# A minibinder for an Rrf2 family transcriptional regulator

The binder covers a surface of helices and a connecting loop on an Rrf2 family transcriptional regulator from Alphaproteobacteria. Lysines and arginines lie there beside a patch of isoleucine, proline, methionine and tyrosine. The 69-residue minibinder meets this surface mainly with its second and third helices.

Target sequence: MNFRLTKRTMLAIEAVLDVAYYAGSQPVQAKEITQRQKIPMRYLEHVMQILVHKNILRGVRGPKGGYVLAKERRKISLADIIIILEQSMPSDDEDDGTVHSELGQMVISPVWNDLSSKIIDMLSEITLEDLCRRGEHLGVGGKNIETSDYII

Starting binder: MFEGMTLEELVEFIENGGYKDLDLDELDELLDEIEEHNPDFDEFFIKAFLRYDDQEELFQAIYEFLKNN

The two are predicted to dock like this:
Amino acid sequence: MNFRLTKRTMLAIEAVLDVAYYAGSQPVQAKEITQRQKIPMRYLEHVMQILVHKNILRGVRGPKGGYVLAKERRKISLADIIIILEQSMPSDDEDDGTVHSELGQMVISPVWNDLSSKIIDMLSEITLEDLCRRGEHLGVGGKNIETSDYII
Amino acid sequence: MFEGMTLEELVEFIENGGYKDLDLDELDELLDEIEEHNPDFDEFFIKAFLRYDDQEELFQAIYEFLKNN
């Protein structure tokens, strides 16, 4: 699988992480996500439908509804999200990175495919739990958690 | 806020740069009203939003979509 880091993929990662980071006793509402990411609701709803269909998120109905993760944070990696987006939303961009020359097909493509595979393997080791812990350490969203040696 | 506007009024609002002063809620209302005039707008908008990072380029593309149906 060829790795492509697209705007749609980054926006989807950001939306999933938002849910993982801010969901507590209540689901995260779509409006909260659009306000934090500064994107149109129309676009967010499109992305969220895919993520629910692919069992990354789960929708909760009702006036206190919204989105939660469908799986534990430690079981969802960046690679999981990227792979799902690449399968569900094929680029209709004219430049899809396909090469046509013999040098392109025999030399460039194999090198790129090998690098892309290695990048995906590295991304599979980064979970939403890892990212949420980084956000908490950095104080994102007012979650100022000081690391303490008291645990040890 | 855009409820009841004709297609011609929406096109003129965009052409005059009225979108530059909208907040996100007002932007969503504008997009919803456009879709009421043209149901094919949703599919177009998803692709346009992904293609254009610049607000003026995005709304120029929307303007051209509305002029061409």
């Amino acid at each position: 699988m060829n790795f492509r880091l697209t705007k749609r993929t980054m926006l989807a990662i950001e939306a999933v992480l938002d849910v993982a980071y801010y969901a507590g006793s209540q689901p995260v509402q779509a409006k909260e996500i659009t306000q934090r990411q500064k994107i149109p609701m129309r676009y967010l709803e499109h992305v969220m439908q895919i993520l629910v269909h692919k069992n990354i998120l789960r929708g909760v109905r009702g006036p206190k509804g919204g989105y939660v993760l469908a799986k534990e944070r430690r079981k969802i990696s960046l690679a999981d999200i990227i792979i799902i987006l690449e399968q569900s939303m094929p680029s209709d961009d004219e430049d899809d990175g396909t090469v046509h020359s013999e040098l392109g097909q025999m030399v460039i493509s194999p090198v790129w495919n090998d690098l892309s595979s290695k990048i995906i393997d590295m991304l599979s080791e980064i979970t939403l739990e890892d990212l949420c812990r980084r956000g908490e350490h950095l104080g994102v969203g007012g979650k100022n958690i000081e690391t303490s040696d008291y645990i040890i | 806020m855009f409820e009841g506007m004709t297609l011609e009024e929406l096109v003129e609002f965009i052409e005059n740069g009225g979108y530059k002063d909208l907040d996100l809620d007002e932007l969503d209302e504008l997009l919803d009203e456009i879709e009421e005039h043209n149901p094919d707008f949703d599919e177009f908008f998803i692709k346009a939003f992904l293609r254009y990072d610049d607000q003026e380029e995005l709304f120029q593309a929307i303007y051209e979509f509305l002029k061409n149906n």

All structures and binding outcomes here are computed predictions, and none is an experimental measurement. Each round makes substitutions in the parent, meaning the best design so far, and is compared with it.

## Helix 2 and the flanking salt bridges

Round 1 makes Glu35Asp and Glu36Arg in helix 2. Glu35 lies against target Arg42 and forms a salt bridge with it, while Glu36 has no lasting target contact. Predicted affinity goes up, and both substitutions are carried forward. Asp35 keeps the same contacts, Arg36 stays free, and binder Leu31 and Phe49 gain packing against target Pro40 and Lys7, respectively. The shorter acid may let the binder settle closer, though neither substitution is tested alone.

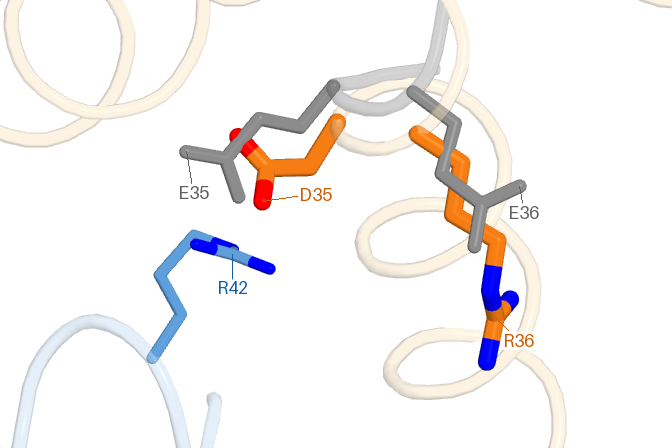
Glu35Asp and Glu36Arg with target Arg42, showing old side chains in gray, new ones in orange and target residues in blue. Here and below, any dashes link polar atoms that lie close in one sampled model; the text counts only contacts that most of the models share.

Round 2 pairs Asp32Ala in helix 2 with Asp53Tyr in the loop after helix 3. These aspartates form salt bridges with target Arg42 and Lys7, respectively. As a result of the pair, much predicted affinity is lost. The binder can no longer be placed reliably, plausibly because charge pairing disappears on both sides of the interface.

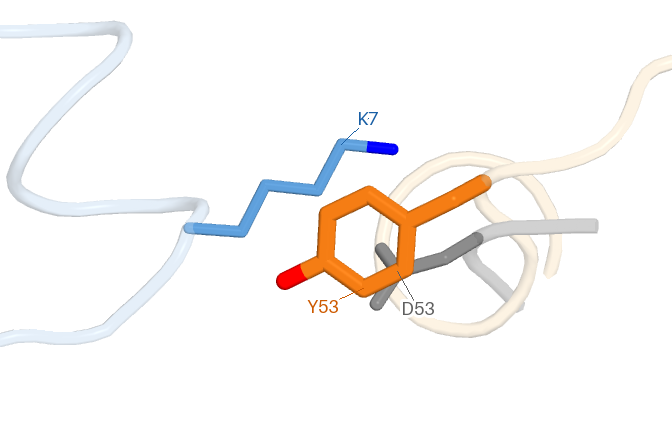
Asp53Tyr with target Lys7.

Round 3 makes Leu31Tyr and Lys67Glu. Leu31 rests on target Pro40, while Lys67, in helix 4, has no stable target partner. Given these substitutions, the variant is expected to surpass the parent in binding, and it becomes the new parent. Tyr31 stays on the proline, Glu67 remains unengaged, and binder Ile46 now reaches target Arg42. Aromatic rings stack well on proline, but added negative charge could also help near this basic surface.

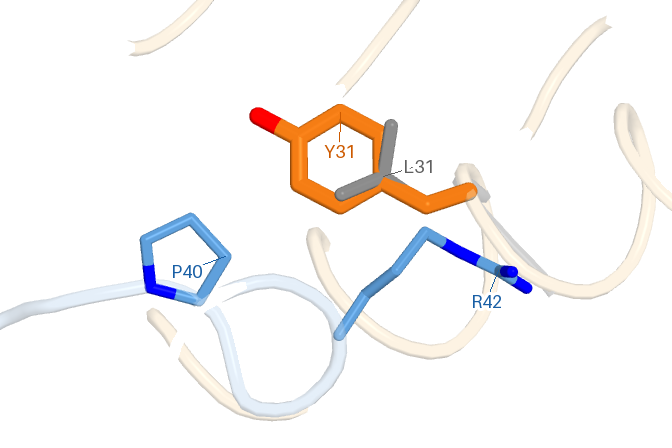
Leu31Tyr with target Pro40 and Arg42.

## Around target Arg42 and Tyr43

Round 4 tries Ile46Thr in helix 3, where the isoleucine touches target Arg42, Tyr43 and His46. Applied to this binder, it is predicted to be strongly detrimental. Thr46 keeps only the packing on target Tyr43, although it and binder Asp42 gain hydrogen bonds to target His46. These polar contacts apparently cannot replace the lost nonpolar surface.

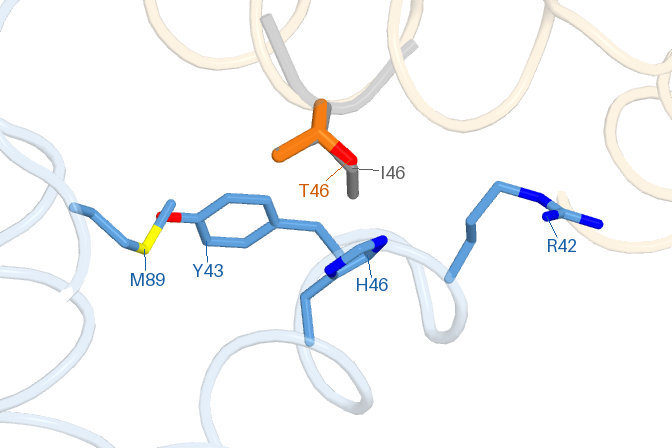
Ile46Thr with target Arg42, Tyr43 and His46.

Round 5 makes Phe45Tyr, at a ring lying against target Pro40 and Arg42. Swap in tyrosine and the design ends up a far weaker binder in the prediction. No dependable bound structure emerges, so it is only an inference that the added hydroxyl lacks room or a partner.

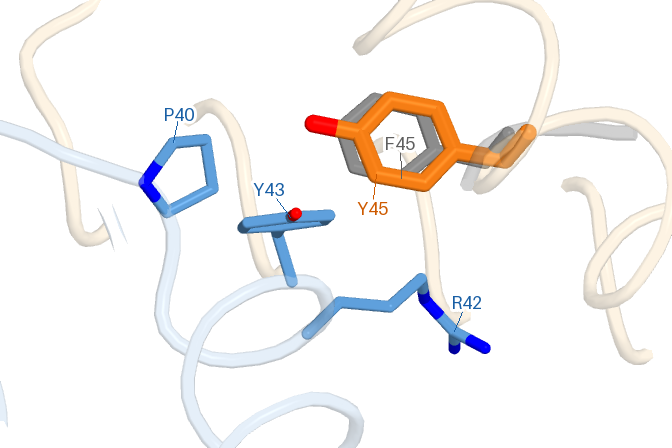
Phe45Tyr with target Pro40, Arg42 and Tyr43.

Round 6 makes Asp32Asn and Asp35Asn, replacing acids that both form salt bridges with target Arg42. Computed affinity goes down. Asn32 hydrogen-bonds to the arginine and Asn35 rests against it, but the salt bridges are gone. Since shape changes little, lost charge is the likely cause.

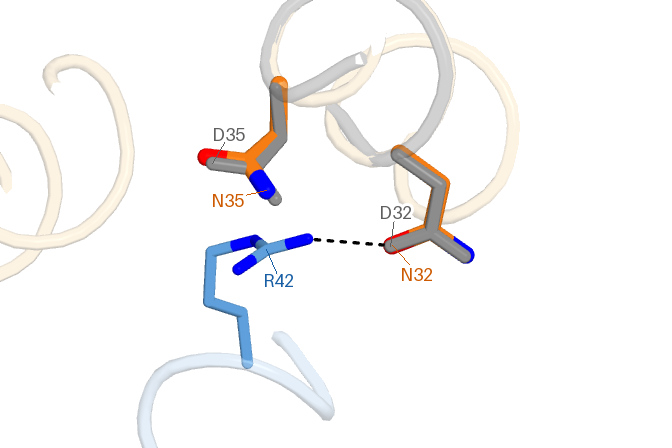
Asp32Asn and Asp35Asn with target Arg42.

Round 7 combines Asp35Glu and Asp53Gly, at acids paired with target Arg42 and Lys7, respectively. As a result, predicted affinity is lost. Glu35 retains its arginine contacts, whereas Gly53 only grazes the lysine. The missing salt bridge is a plausible cause, though undoing part of round 1 may contribute.

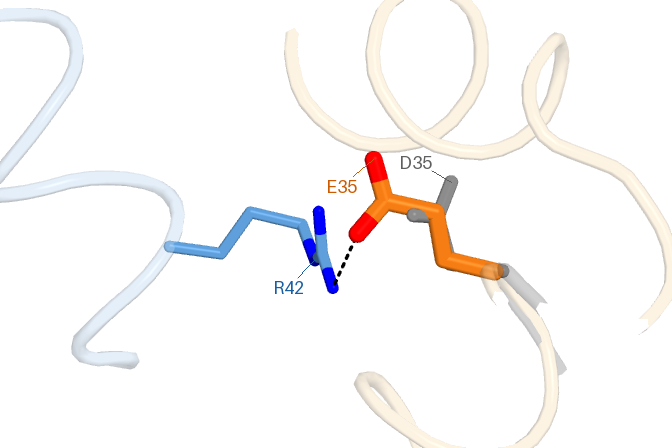
Asp35Glu with target Arg42.

## The target loop and the Lys7–Arg8 edge

Round 8 makes Leu24Gln and Asp25Trp in helix 2. Leu24 touches target Gln35 and Lys38, while Asp25 pairs with target Lys31 and hydrogen-bonds to the same glutamine. Given these substitutions, binding is expected to fall far short of the parent's. Gln24 lies on target Lys38 and Ile39, and Trp25 merely leans on the aspartate's former partners. Binder Phe49 and Leu50 also lose packing on target Ile39 and Lys7, respectively, suggesting a disturbance that reaches helix 3.

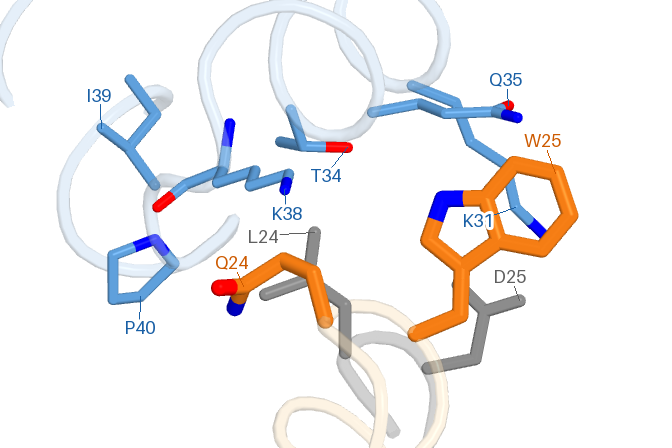
Leu24Gln and Asp25Trp with target Lys31, Gln35, Lys38 and Ile39.

Round 9 tries Leu50Phe in helix 3, where the leucine meets target Lys7, Arg8 and Tyr43. In this binder, the substitution is predicted to be very harmful to binding. The bound arrangement becomes uncertain, perhaps because the rigid ring is too bulky for the site.

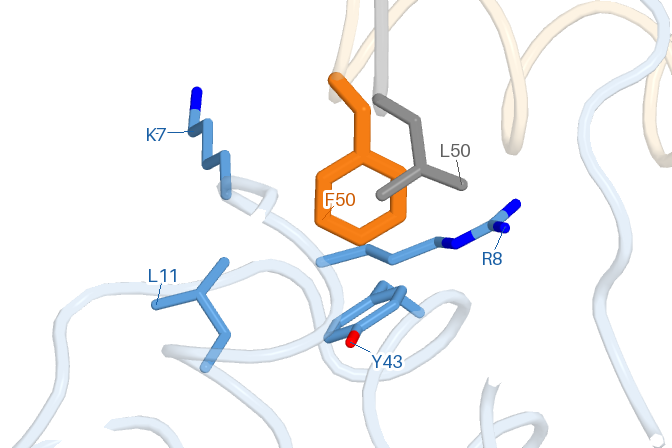
Leu50Phe with target Lys7, Arg8 and Tyr43.

Round 10 makes Asp28Pro and Asp42Glu. Asp28 touches target Met41 and hydrogen-bonds to its backbone, while binder Asp42 pairs with target Arg42. Swap these in and modelled binding ends up much weaker. There is no reliable structure to inspect, but proline may distort helix 2, and the longer acid may fit less well.

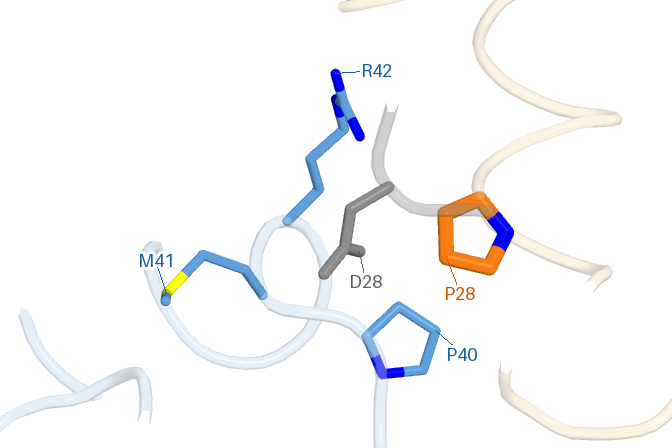
Asp28Pro with target Pro40, Met41 and Arg42.

Round 11 combines Asp28Asn, at the contact with target Met41, and Asp53Gly, at the salt bridge to target Lys7. Predicted affinity drops sharply. Asn28 preserves its contacts, Gly53 hardly reaches the lysine, and binder Leu24 trades target Lys38 for Thr34. The loss exceeds that of round 7, which shares Asp53Gly, hinting that the charge of Asp28 also matters.

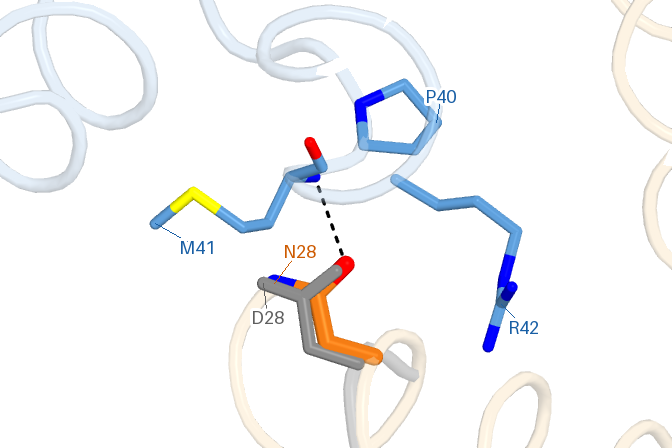
Asp28Asn with target Pro40, Met41 and Arg42.

Round 12 makes Asp42Met and Phe49Tyr in helix 3. Binder Asp42 pairs with target Arg42, and Phe49 nestles among target Lys7, Leu11, Ile39, Pro40 and Tyr43. As a result of the substitutions, a great deal of computed affinity is lost. Met42 touches the arginine without a salt bridge, and binder Asp35, Phe45 and Ile46 stop packing against it. Tyr49 keeps a backbone hydrogen bond to target Lys7 but packs only against Pro40 and Tyr43. Lost charge and a poorly accommodated hydroxyl may both contribute.

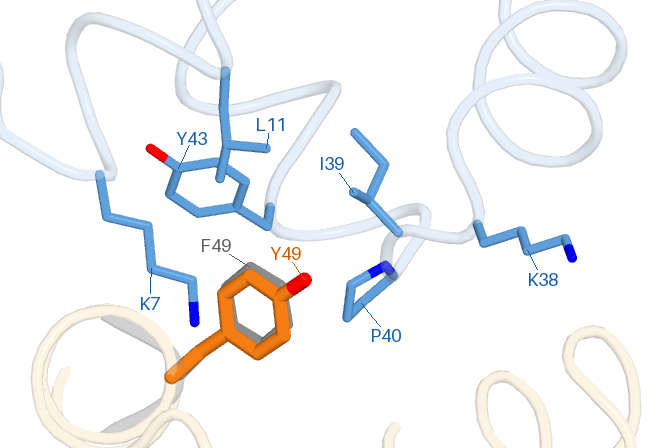
Phe49Tyr with target Lys7, Leu11, Ile39, Pro40 and Tyr43.

Round 13 tries Leu50Glu, at the leucine lying against target Lys7, Arg8 and Tyr43. Given this substitution, the variant is expected to bind better than the parent, and it is carried forward. Glu50 still rests on target Arg8 and Tyr43, adding a salt bridge to the former and a hydrogen bond to the latter. These bonds probably outweigh the lost packing, including that of binder Phe49 on target Leu11.

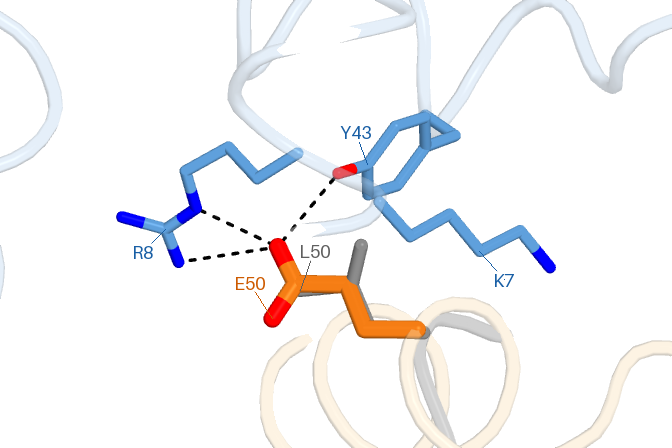
Leu50Glu with target Lys7, Arg8 and Tyr43.

## Along helix 2 and across to binder position 50

Round 14 makes Tyr31Arg and Asp35Pro. Tyr31 covers target Pro40, and Asp35 pairs with target Arg42. Applied together, they are predicted to be highly detrimental to binding. Arg31 stays on the target proline, but Pro35 scarcely meets target Arg42, and binder Phe45 loses contact with it too. Likely costs include the missing salt bridge, a strained helix and added positive charge.

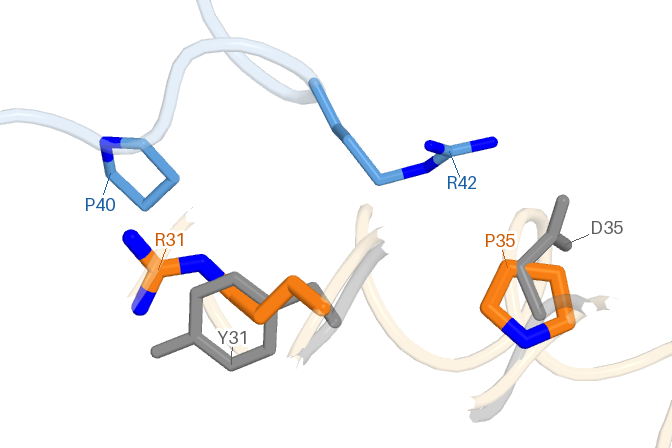
Tyr31Arg and Asp35Pro with target Pro40 and Arg42.

Round 15 makes Asp25Tyr and Asp28Phe. Asp25 bonds to target Lys31 and Gln35, and Asp28 to the backbone of target Met41. Swap in the rings and predicted binding ends up far weaker. The binder finds no well-defined placement, probably because bulky aromatics cannot reproduce these close polar contacts.

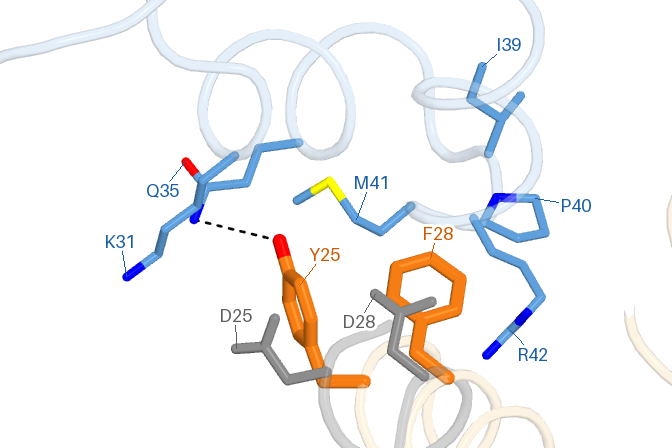
Asp25Tyr and Asp28Phe with target Lys31, Gln35 and Met41.

Round 16 pairs Leu24Phe with Asp32Gly. In this parent Leu24 touches target Lys38, and Asp32 forms a salt bridge with target Arg42. Modelled affinity falls steeply. Phe24 spreads over target Thr34, Lys38, Ile39 and Pro40, but Gly32 only brushes the arginine, and binder Asp28 loses packing on target Met41. The wider contact apparently cannot offset a lost charge and a more flexible helix, and may itself shift the binder.

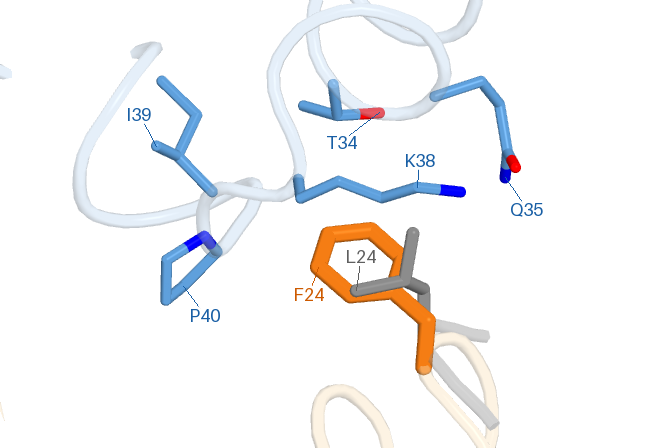
Leu24Phe with target Thr34, Lys38, Ile39 and Pro40.

Round 17 makes Leu24Ile and Asp32Val, at the same contacts with target Lys38 and Arg42. As a result, predicted affinity declines. Ile24 adds target Ile39 and binder Asp28 adds target Pro40, but Val32 makes little contact with the arginine. The absent salt bridge is again a likely cost.

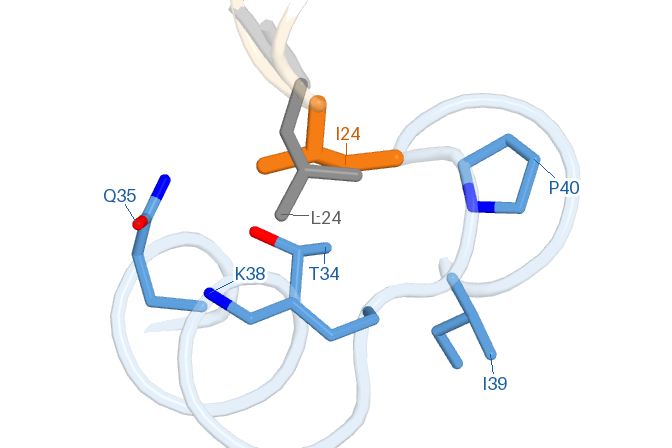
Leu24Ile with target Lys38 and Ile39.

Round 18 makes Asp28Glu and Glu50Thr. Asp28 holds target Met41, while Glu50 bonds to target Arg8 and Tyr43. Given this pair, the variant is expected to bind far less well than the parent. Glu28 gains a salt bridge and backbone hydrogen bond with target Arg42, but binder Asp35 loses that arginine, and binder Asp25 loses its bond to target Gln35. Thr50 keeps only packing. The longer acid seems to displace an existing partner, compounding the loss at position 50.

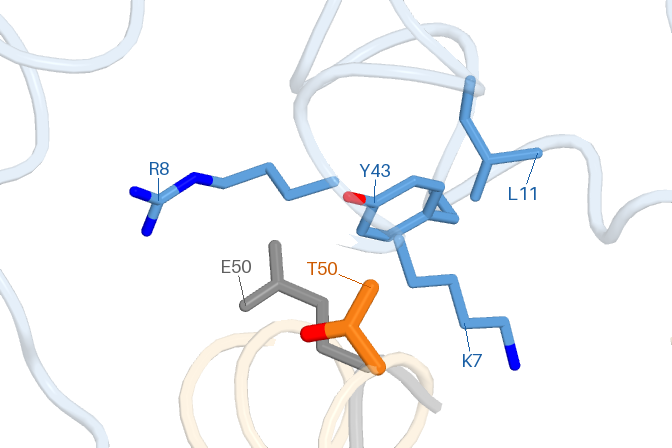
Glu50Thr with target Arg8 and Tyr43.

Round 19 combines Leu24Ile, at the contact with target Lys38, and Glu50Ala, at the bonds to target Arg8 and Tyr43. Applied to this binder, they are predicted to be detrimental. Ile24 touches target Gln35, Lys38 and Ile39, and binder Asp28 gains target Pro40, but Ala50 merely rests on target Tyr43. Extra packing apparently does not repay the glutamate's polar bonds.

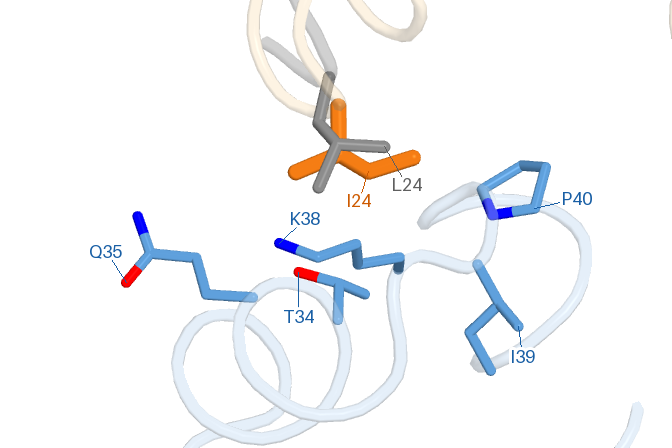
Leu24Ile with target Gln35, Lys38 and Ile39.

## The whole interface

The best design comes from round 13 and carries Leu31Tyr, Glu35Asp, Glu36Arg, Leu50Glu and Lys67Glu. It is predicted to bind far better than the starting binder, with a confidently modelled interface.

Final sequence: MFEGMTLEELVEFIENGGYKDLDLDELDELYDEIDRHNPDFDEFFIKAFERYDDQEELFQAIYEFLENN

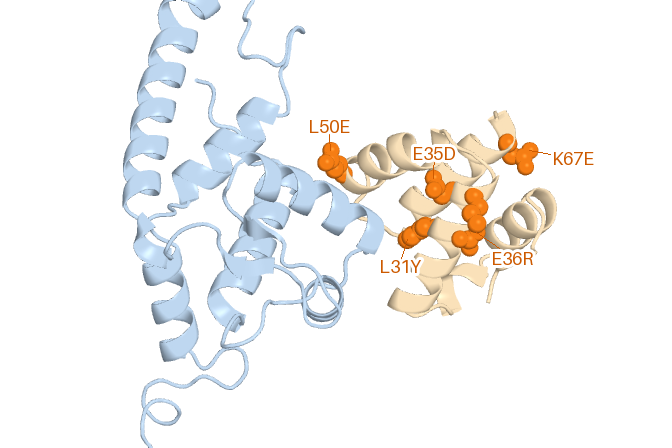
The final complex, with the target pale blue, the binder pale orange and side chains that differ from the start as orange spheres.

The predictions favor a nonpolar center ringed by acids. On the binder, Tyr31, Phe45, Ile46 and Phe49 cover the region around target Pro40 and Tyr43, with Leu24 against target Lys38. Binder aspartates 32, 35 and 42 surround target Arg42, while Asp25, Asp28 and Asp53 engage target Lys31, the Met41 backbone and Lys7, respectively. Binder position 50 does best as glutamate, which both packs and bonds with target Arg8 and Tyr43.

Single substitutions argue against tyrosine at binder position 45, threonine at 46 and phenylalanine at 50. Paired substitutions argue, less directly, against removing interface acids, lengthening Asp28, adding a hydroxyl to Phe49, or putting proline or glycine into helix 2. Where extra packing comes together with a lost salt bridge, the predictions favor keeping the salt bridge.